# A nanobody against a bacterial dehydratase

The starting design was a 122-residue nanobody set against the 3-hydroxyacyl-[acyl-carrier-protein] dehydratase of Micromonospora sp. Llam0. All structures and binding effects here were predicted from modelled interfaces, not measured. Numbering runs sequentially along each chain, without an antibody scheme.

Target sequence: MTPLDRVLEIQPGRRGVAIMNIPATLSLFDSHFPRFPVLPGVLLLQAMARLSSRVVGDGWRLRAAHRIQFRRFVQPGDQVVITAEVTADTDEVIELRAKAQIADSTVATARRLVLERV

Starting nanobody: QVQLVESGGGSVQPGGSLRLSCVVSGYTLNILAIGWFRQVPGKGLEWVSGIRRSTGTTYYADSVKGRFTISQDNAKNTVYLQMNSLKPEDTAMYYCAALKKSKEPKGYDLYWGKGTQVTVSS

Backbone model:
């Protein structure tokens, strides 16, 4: 599954912006998750992680994501703008913050994504 | 605070099976869900499967439905991923992850293990 539909900007090692369109026919919404908000949030986390990998390049993997907040659920047909920004860069660890927005409204944040060398 | 240790990876031929284990330790209170993700070097992180701790309800990505089964043994604080009918495209580093409710309102933390390699090749 490829969660990013269009990358709008990559400043290598600094930040990235991308668009993810929530499919109208995504099976996650059809049968299993009327009351489990975390699984629509999995799509957002995957998008944040993928964008973060595009920002930092090959050789890094997600180790942890902290202070993840879902302010509201995405729905089929939503267009989500994902932003990821490097906040710390050492030889062993890169940290980013990420957010997901629909129009002007933030729907999810991850305040600290921790990537480590592979 | 939360530690996860994966095991059970290895090399198999297409059509083979493997069973991954994830032992969860530390402060496990308020863990809402445990699941599996996978990553192929140079590609994105892909969610594979999850289980809700309170109900035992299971969830699967479309790419693995019917082939993979997630289960838990609460007495051993262990989550398993039974992987059948493996394909070369299942080759990845598999990570166990725990979603825990954080102290912040509507906040969560996600903890990862270090992963276990699964290689499916002829």
């Amino acid at each position: 599954m490829t969660p990013l539909d269009r990358v709008l900007e990559i400043q290598p090692g600094r930040r990235g912006v991308a668009i993810m369109n929530i499919p109208a026919t995504l099976s996650l919404f059809d049968s299993h998750f009327p009351r489990f908000p975390v699984l629509p949030g999995v799509l957002l986390l995957q998008a944040m992680a993928r964008l973060s990998s595009r920002v930092v390049g090959d050789g890094w993997r997600l180790r942890a994501a902290h202070r993840i907040q879902f302010r509201r659920f995405v729905q089929p047909g939503d267009q989500v703008v994902i932003t990821a920004e490097v906040t710390a860069d050492t030889d062993e660890v890169i940290e980013l913050r990420a957010k997901a927005q629909i129009a002007d409204s933030t729907v999810a944040t991850a305040r600290r994504l921790v990537l480590e060398r592979v | 605070q939360v530690q996860l240790v994966e095991s059970g990876g290895g090399s198999v031929q297409p059509g083979g099976s493997l069973r991954l284990s994830c032992v969860v330790s530390g402060y496990t209170l308020n863990i809402l869900a445990i699941g599996w993700f996978r990553q192929v070097p140079g590609k994105g992180l892909e969610w594979v499967s999850g289980i809700r701790r309170s109900t035992g309800t299971t969830y699967y990505a479309d790419s693995v439905k019917g082939r993979f089964t997630i289960s838990q043994d609460n007495a051993k604080n262990t989550v398993y991923l039974q992987m059948n009918s493996l394909k070369p495209e299942d080759t990845a580093m598999y990570y166990c992850a725990a979603l825990k409710k954080s102290k912040e309102p509507k906040g969560y933390d996600l903890y990862w293990g270090k992963g276990t390699q699964v290689t499916v090749s002829s």

The nanobody's CDR3 and the framework after it lay along a mostly extended stretch of the target, from Arg61 to Phe70. Binder residues Tyr108, Leu110 and Trp112 made backbone-to-backbone hydrogen bonds there, while Glu104 formed a salt bridge with target Arg67. Framework residues Phe37 and Trp47 covered target Val42. In CDR2, Arg52 leaned on target Phe36, and Tyr59 on target His32 and Phe33.

Each mutant was compared with its parent, the best design up to that point.

## CDR3 along the target strand

D109F was predicted to impair binding. In the parent, Asp109 hydrogen-bonded to the backbone of target Arg67, which a phenylalanine side chain cannot do. Losing that bond may have mattered, but the mutant could not be placed reliably, so its contacts were unknown.

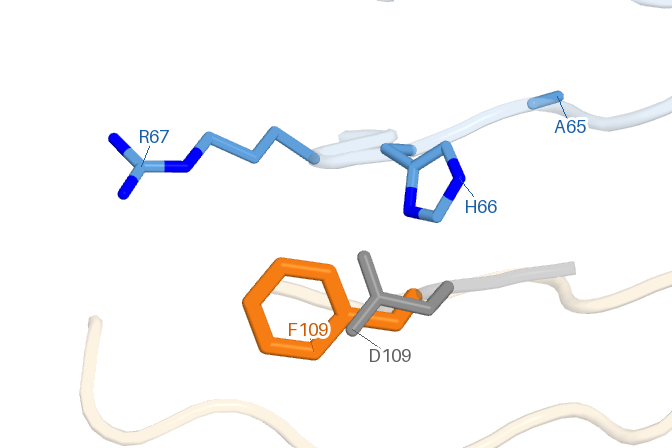
D109F near target Ala65, His66 and Arg67, with the old side chain gray, the new one orange and target residues blue. Each close-up shows one of several predicted models, with close polar atoms joined by dashes; the discussion ignores those that don't recur across predictions.

The Y108I mutant was expected to be a weaker binder. Tyr108 had paired its backbone with target Arg67 and Ile68 and rested against target Phe70. A shorter, branched side chain might fill that space less well, although the model settled on no trustworthy arrangement to test this idea.

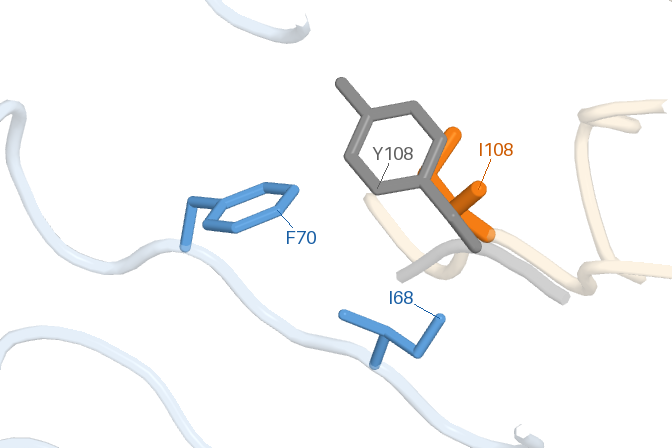
Y108I laid onto the parent's pose, with target Ile68 and Phe70.

## Position 59 and its surroundings

Y59K+L99I left predicted affinity about the same. Lys59 made no consistent contact where the tyrosine had met target His32 and Phe33. In CDR3, Ile99 packed against target Val38, which the leucine had only grazed. The two effects could have cancelled, or both could have been minor.

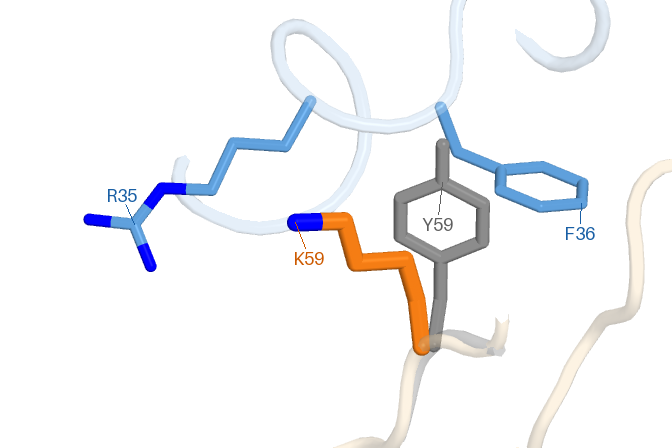
Y59K near target Arg35 and Phe36, with the parent laid onto the mutant's pose.

With Y59S+Y108R, predicted affinity decreased. The pair removed the aromatic rings that had packed against target His32 and Phe33 at one site and target Phe70 at the other. No dependable pose emerged, and neither mutation could be blamed individually.

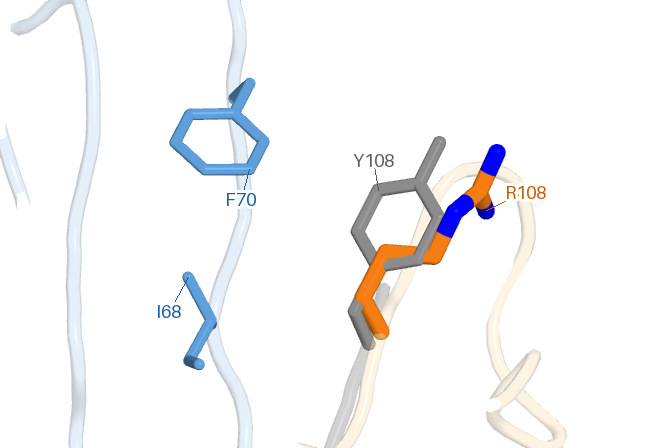
Y108R laid onto the parent's pose, beside target Ile68 and Phe70.

Y59K alone was expected neither to help nor to hurt. This time the lysine lay against target His32 and Phe33, as the tyrosine had. Its long hydrocarbon stem could plausibly stand in for a ring.

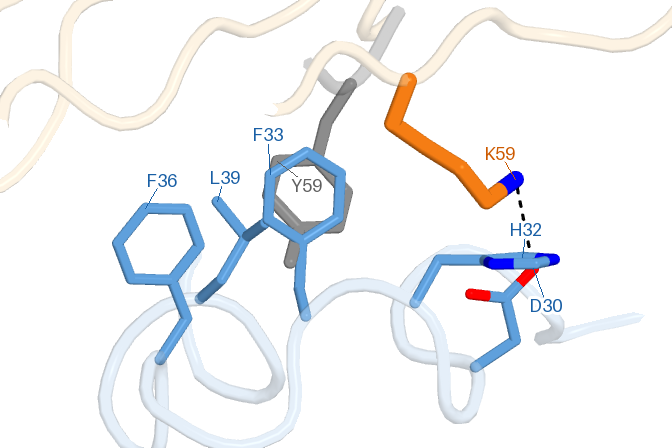
Y59K among target Asp30, His32, Phe33, Phe36 and Leu39.

For Y59T, predicted binding was also essentially unchanged. The much smaller threonine still reached target His32 and Phe33, suggesting that this contact demanded neither length nor aromaticity.

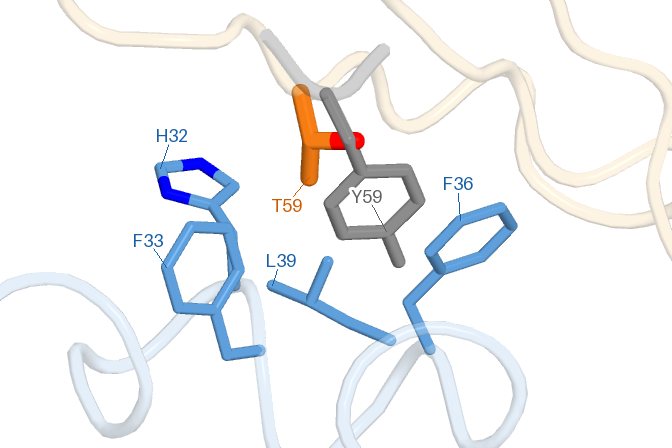
Y59T with target His32, Phe33, Phe36 and Leu39.

Y59R+Y108F was expected to bind about as well as the parent. Arg59 kept the packing on target His32 and Phe33 and added a hydrogen bond to the His32 backbone, while binder Trp47 also reached Phe33. Phe108 packed against target Phe70 and Phe73, and its backbone paired with Phe70 instead of Arg67 and Ile68. The tyrosine hydroxyl at 108 thus seemed dispensable, at least in this combination. The parent was still the starting design.

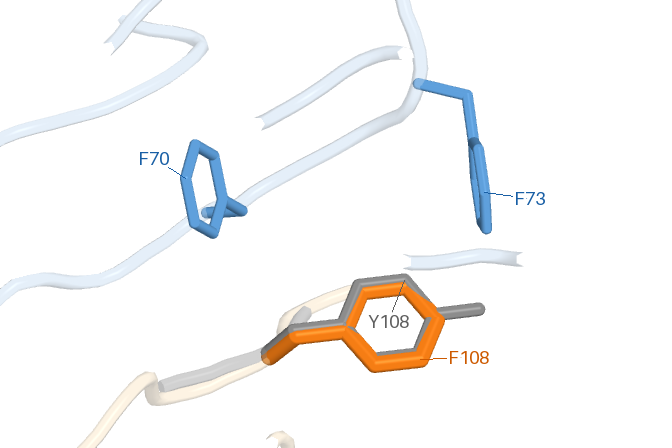
Y108F beside target Phe70 and Phe73, with the parent laid onto the mutant's pose.

## The loops facing target Arg67 and Phe36

G107T was predicted to improve binding. Gly107 in CDR3 had only brushed target Ile68 and Gln69, whereas threonine packed against target Arg67. The pose shifted too: binder Trp47 gained target Leu28, and binder Tyr59 lost target Phe33. Threonine supplies packing surface and favors an extended backbone, either of which may have helped beside a strand. This mutant became the parent.

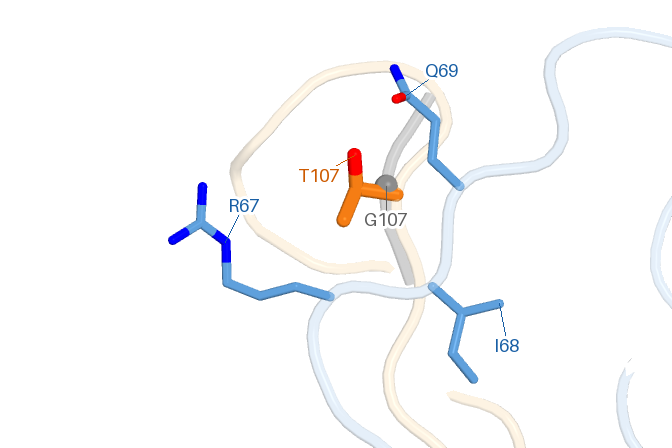
G107T next to target Arg67, Ile68 and Gln69.

Predicted affinity increased with R52I. Both the old and new CDR2 side chains packed against target Phe36, but isoleucine did so without bringing a charge to the ring, which probably suited this hydrophobic spot. Elsewhere, binder Ala33 lost contact with Phe36, the backbone of binder Lys43 hydrogen-bonded to target Arg50, and binder Trp112 bonded to the backbone of target Leu62. R52I was carried forward alongside G107T.

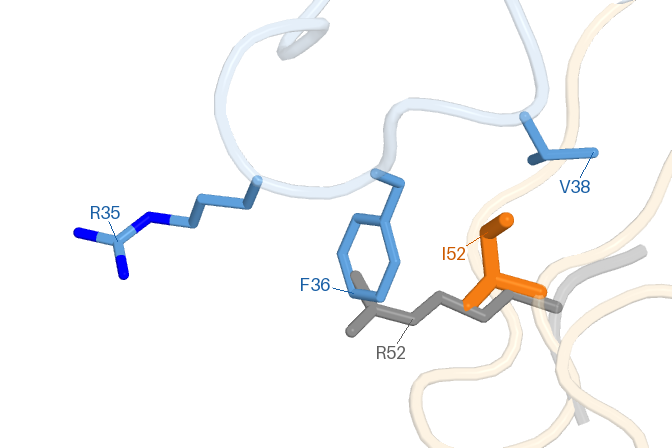
R52I with target Arg35, Phe36 and Val38.

## The strand and the neighboring hydrophobic patch

Y108W+D109G was expected to hurt. Trp108 kept the backbone pairing with target Ile68 but lost that with Arg67, and it packed on target Val38 and Phe70 instead of Ile68 and Phe70. Asp109 had been hydrogen-bonding to target His66 and the Arg67 backbone; glycine made only glancing contacts. Weaker attachment to the strand was a reasonable explanation, though the two mutations shared responsibility in unknown proportions.

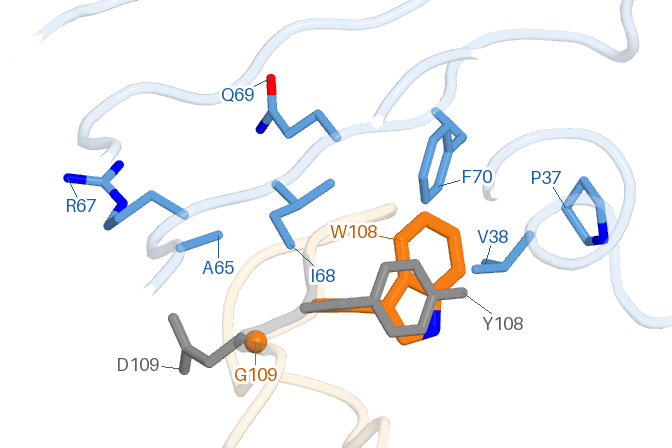
Y108W+D109G facing target Val38, Ala65, Arg67, Ile68 and Phe70.

L99E was predicted to impair binding severely. In this parent, Leu99 packed against target Val38; the glutamate lay against target Phe36 instead. The binder also lost the Lys43 bond to target Arg50, the Trp47 contact with target Leu28 and the Tyr59 contact with target Leu39. A carboxylate is costly to withdraw from water, and this nonpolar patch probably offered it little in return.

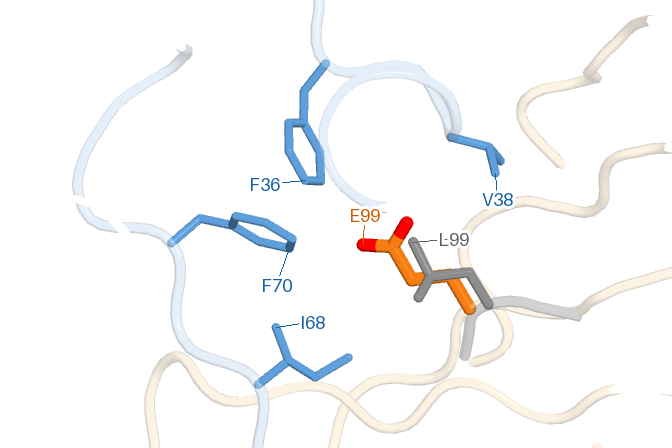
L99E among target Phe36, Val38, Ile68 and Phe70.

Y59F made no appreciable difference to predicted affinity. Tyr59 by then rested on target Leu39, and phenylalanine kept that contact while adding target Phe36. Binder Trp112 also paired its backbone with target Arg63. The extra contacts brought no evident benefit, again suggesting a tolerant position.

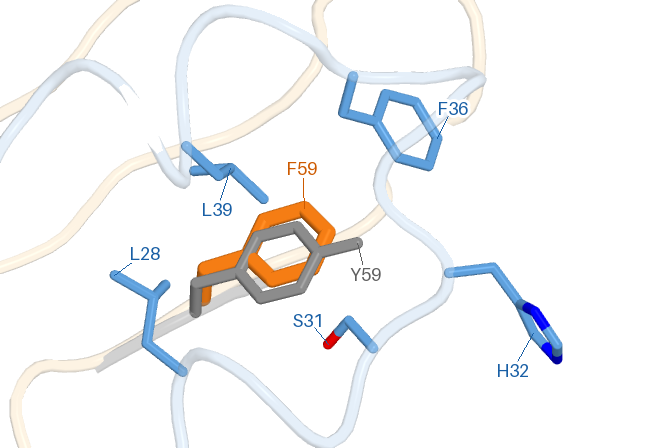
Y59F near target Leu28, Ser31, His32, Phe36 and Leu39.

The L110D mutant was expected to be a much weaker binder. Like the leucine, Asp110 paired its backbone with target Ala65, but it also pressed against target Leu45, placing a charge beside a hydrocarbon side chain. Binder Trp112 gained backbone pairing with target Arg63, yet binder Lys43, Trp47 and Ile52 lost their contacts with target Arg50, Leu28 and Phe36, respectively. As at position 99, a poorly solvated acid was the likely cause.

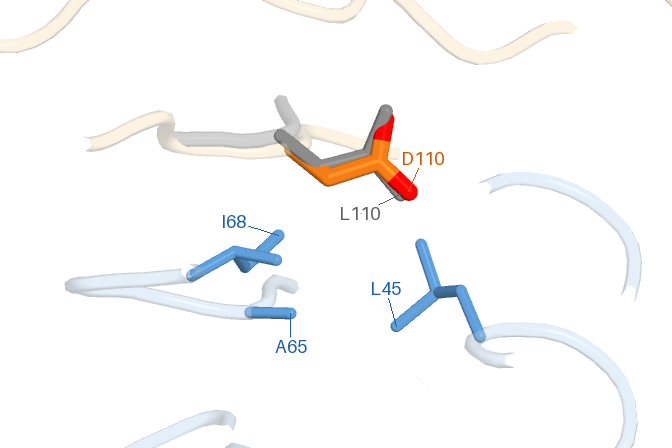
L110D with target Leu45, Ala65 and Ile68.

Y108I, now made in the parent carrying G107T+R52I, was predicted to impair binding. Ile108 touched target Val38 and Phe70 and kept its backbone pairing with target Ile68, but lost the tyrosine's packing on Ile68 and its backbone bond to Arg67. Its neighbors suffered as well: Thr107 lost its packing on target Arg67 and a hydrogen bond to target Gln69, and Asp109 lost its bond to target His66. Tyrosine apparently helped seat this whole segment, which hydrophobicity alone did not achieve.

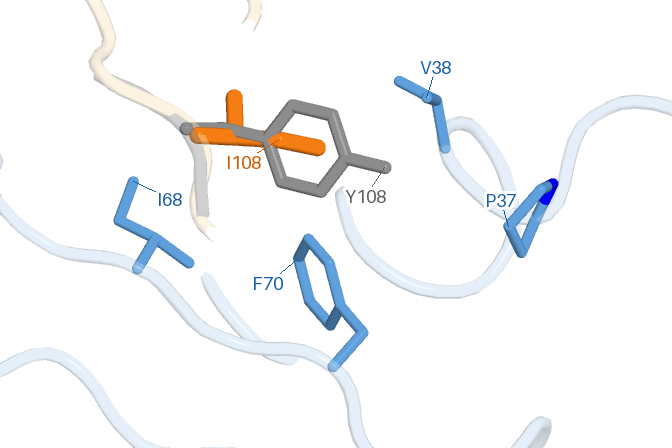
Y108I beside target Pro37, Val38, Ile68 and Phe70.

## CDR2 and the middle of CDR3

With I52P, predicted affinity stayed about level. Proline packed on target Phe36 as isoleucine had, and binder Ala33 regained that ring. Binder Trp112 exchanged its bond to target Leu62 for backbone pairing with Arg63 and packing on Ala64, while binder Thr107 lost its packing on target Arg67 and its bond to Gln69. Position 52 seemed content with either compact, nonpolar residue.

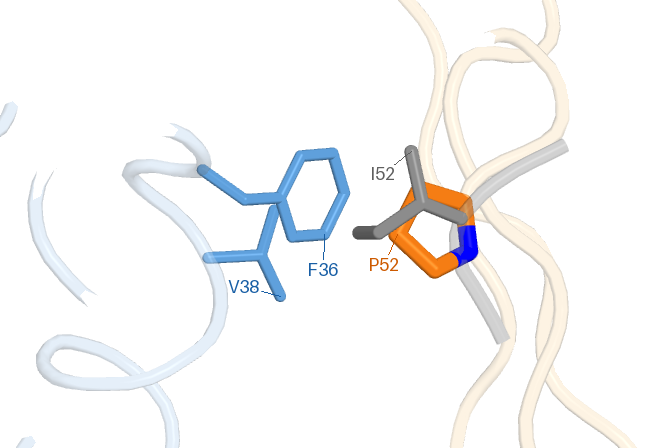
I52P against target Phe36 and Val38.

K106R was expected to have little effect on binding. Lysine and arginine alike only skimmed target Ile68, Gln69 and Phe70, so swapping one long, positive side chain for another changed little locally. Binder Trp112 gained backbone pairing with target Arg63, without a clear benefit.

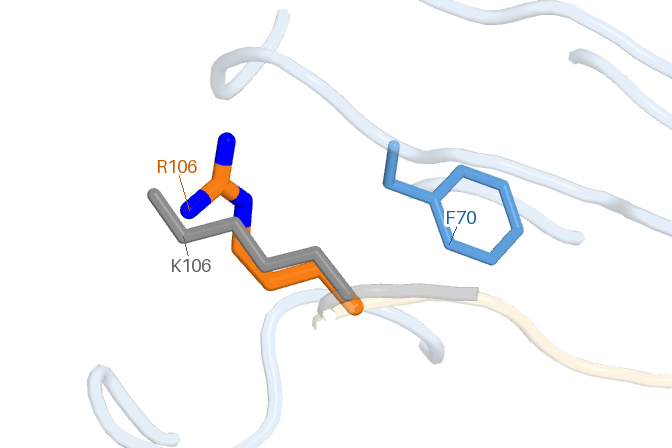
K106R near target Phe70.

K106G+L110A was predicted to improve binding greatly. Gly106 remained at the fringe of target Ile68 and Gln69, and Ala110 preserved the leucine's backbone pairing with target Ala65. The gains appeared at binder Trp112, which packed on target Ala64 and Ala65 and paired with the Arg63 backbone, giving up its bond to Leu62. Binder Thr107 lost its contacts with target Gln69.

Smaller side chains may have let CDR3 settle closer to the strand, and glycine may have eased the loop's turn. Neither mutation was tested alone, however, so the credit belonged to the pair, which was kept in the new parent.

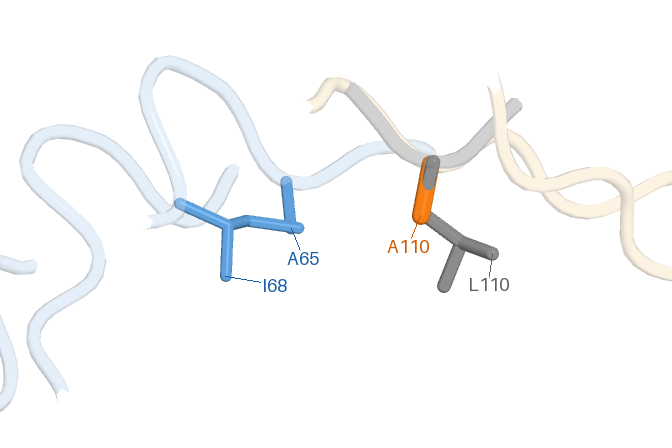
L110A with target Ala65 and Ile68.

S54G left predicted binding much as it was. Ser54 in CDR2 had made only marginal contact with target Phe36, and glycine had no lasting contact at all. Binder Leu45 also lost its packing on target Ala49. The serine appeared to contribute little, and the parent was retained.

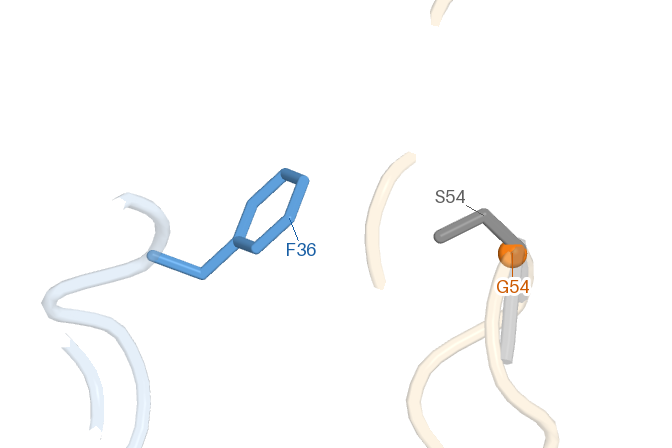
S54G near target Phe36.

## The whole interface

The best design carried R52I+K106G+G107T+L110A. It was expected to be a much stronger binder than the starting nanobody, and its interface was modelled with confidence.

Final nanobody: QVQLVESGGGSVQPGGSLRLSCVVSGYTLNILAIGWFRQVPGKGLEWVSGIIRSTGTTYYADSVKGRFTISQDNAKNTVYLQMNSLKPEDTAMYYCAALKKSKEPGTYDAYWGKGTQVTVSS

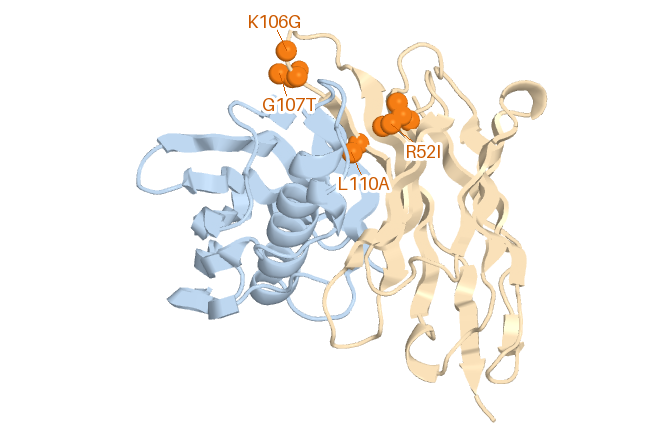
The final complex, with the target pale blue, the binder pale orange and side chains that differ from the start shown as orange spheres.

The predictions favored a binder that ran along the target's Arg61 to Phe70 stretch, with backbone hydrogen bonds from binder positions 108, 110 and 112. Position 108 did best with tyrosine against target Phe70, and phenylalanine was tolerated in a double mutant. Around target Arg67, the favored arrangement had Thr107 for packing, Asp109 for hydrogen bonds and Glu104, which was never varied, for a salt bridge. Small residues at 106 and 110 were favored as a pair.

Beside the strand, the predictions favored nonpolar side chains: isoleucine or proline at 52 against target Phe36, and leucine at 99 against target Val38, with isoleucine tolerated there in a double mutant. The unmutated framework residues Phe37 and Trp47 covered target Val42, and Trp112 spanned target Leu62 to Ala65. Position 59 accepted varied chemistry, and the serine at 54 was dispensable.

The changes to avoid were isoleucine at 108, probably the replacement of Asp109 by residues lacking a polar side chain, and above all acids at 99 or 110, where a charge faced hydrophobic target surface and predicted affinity fell most sharply.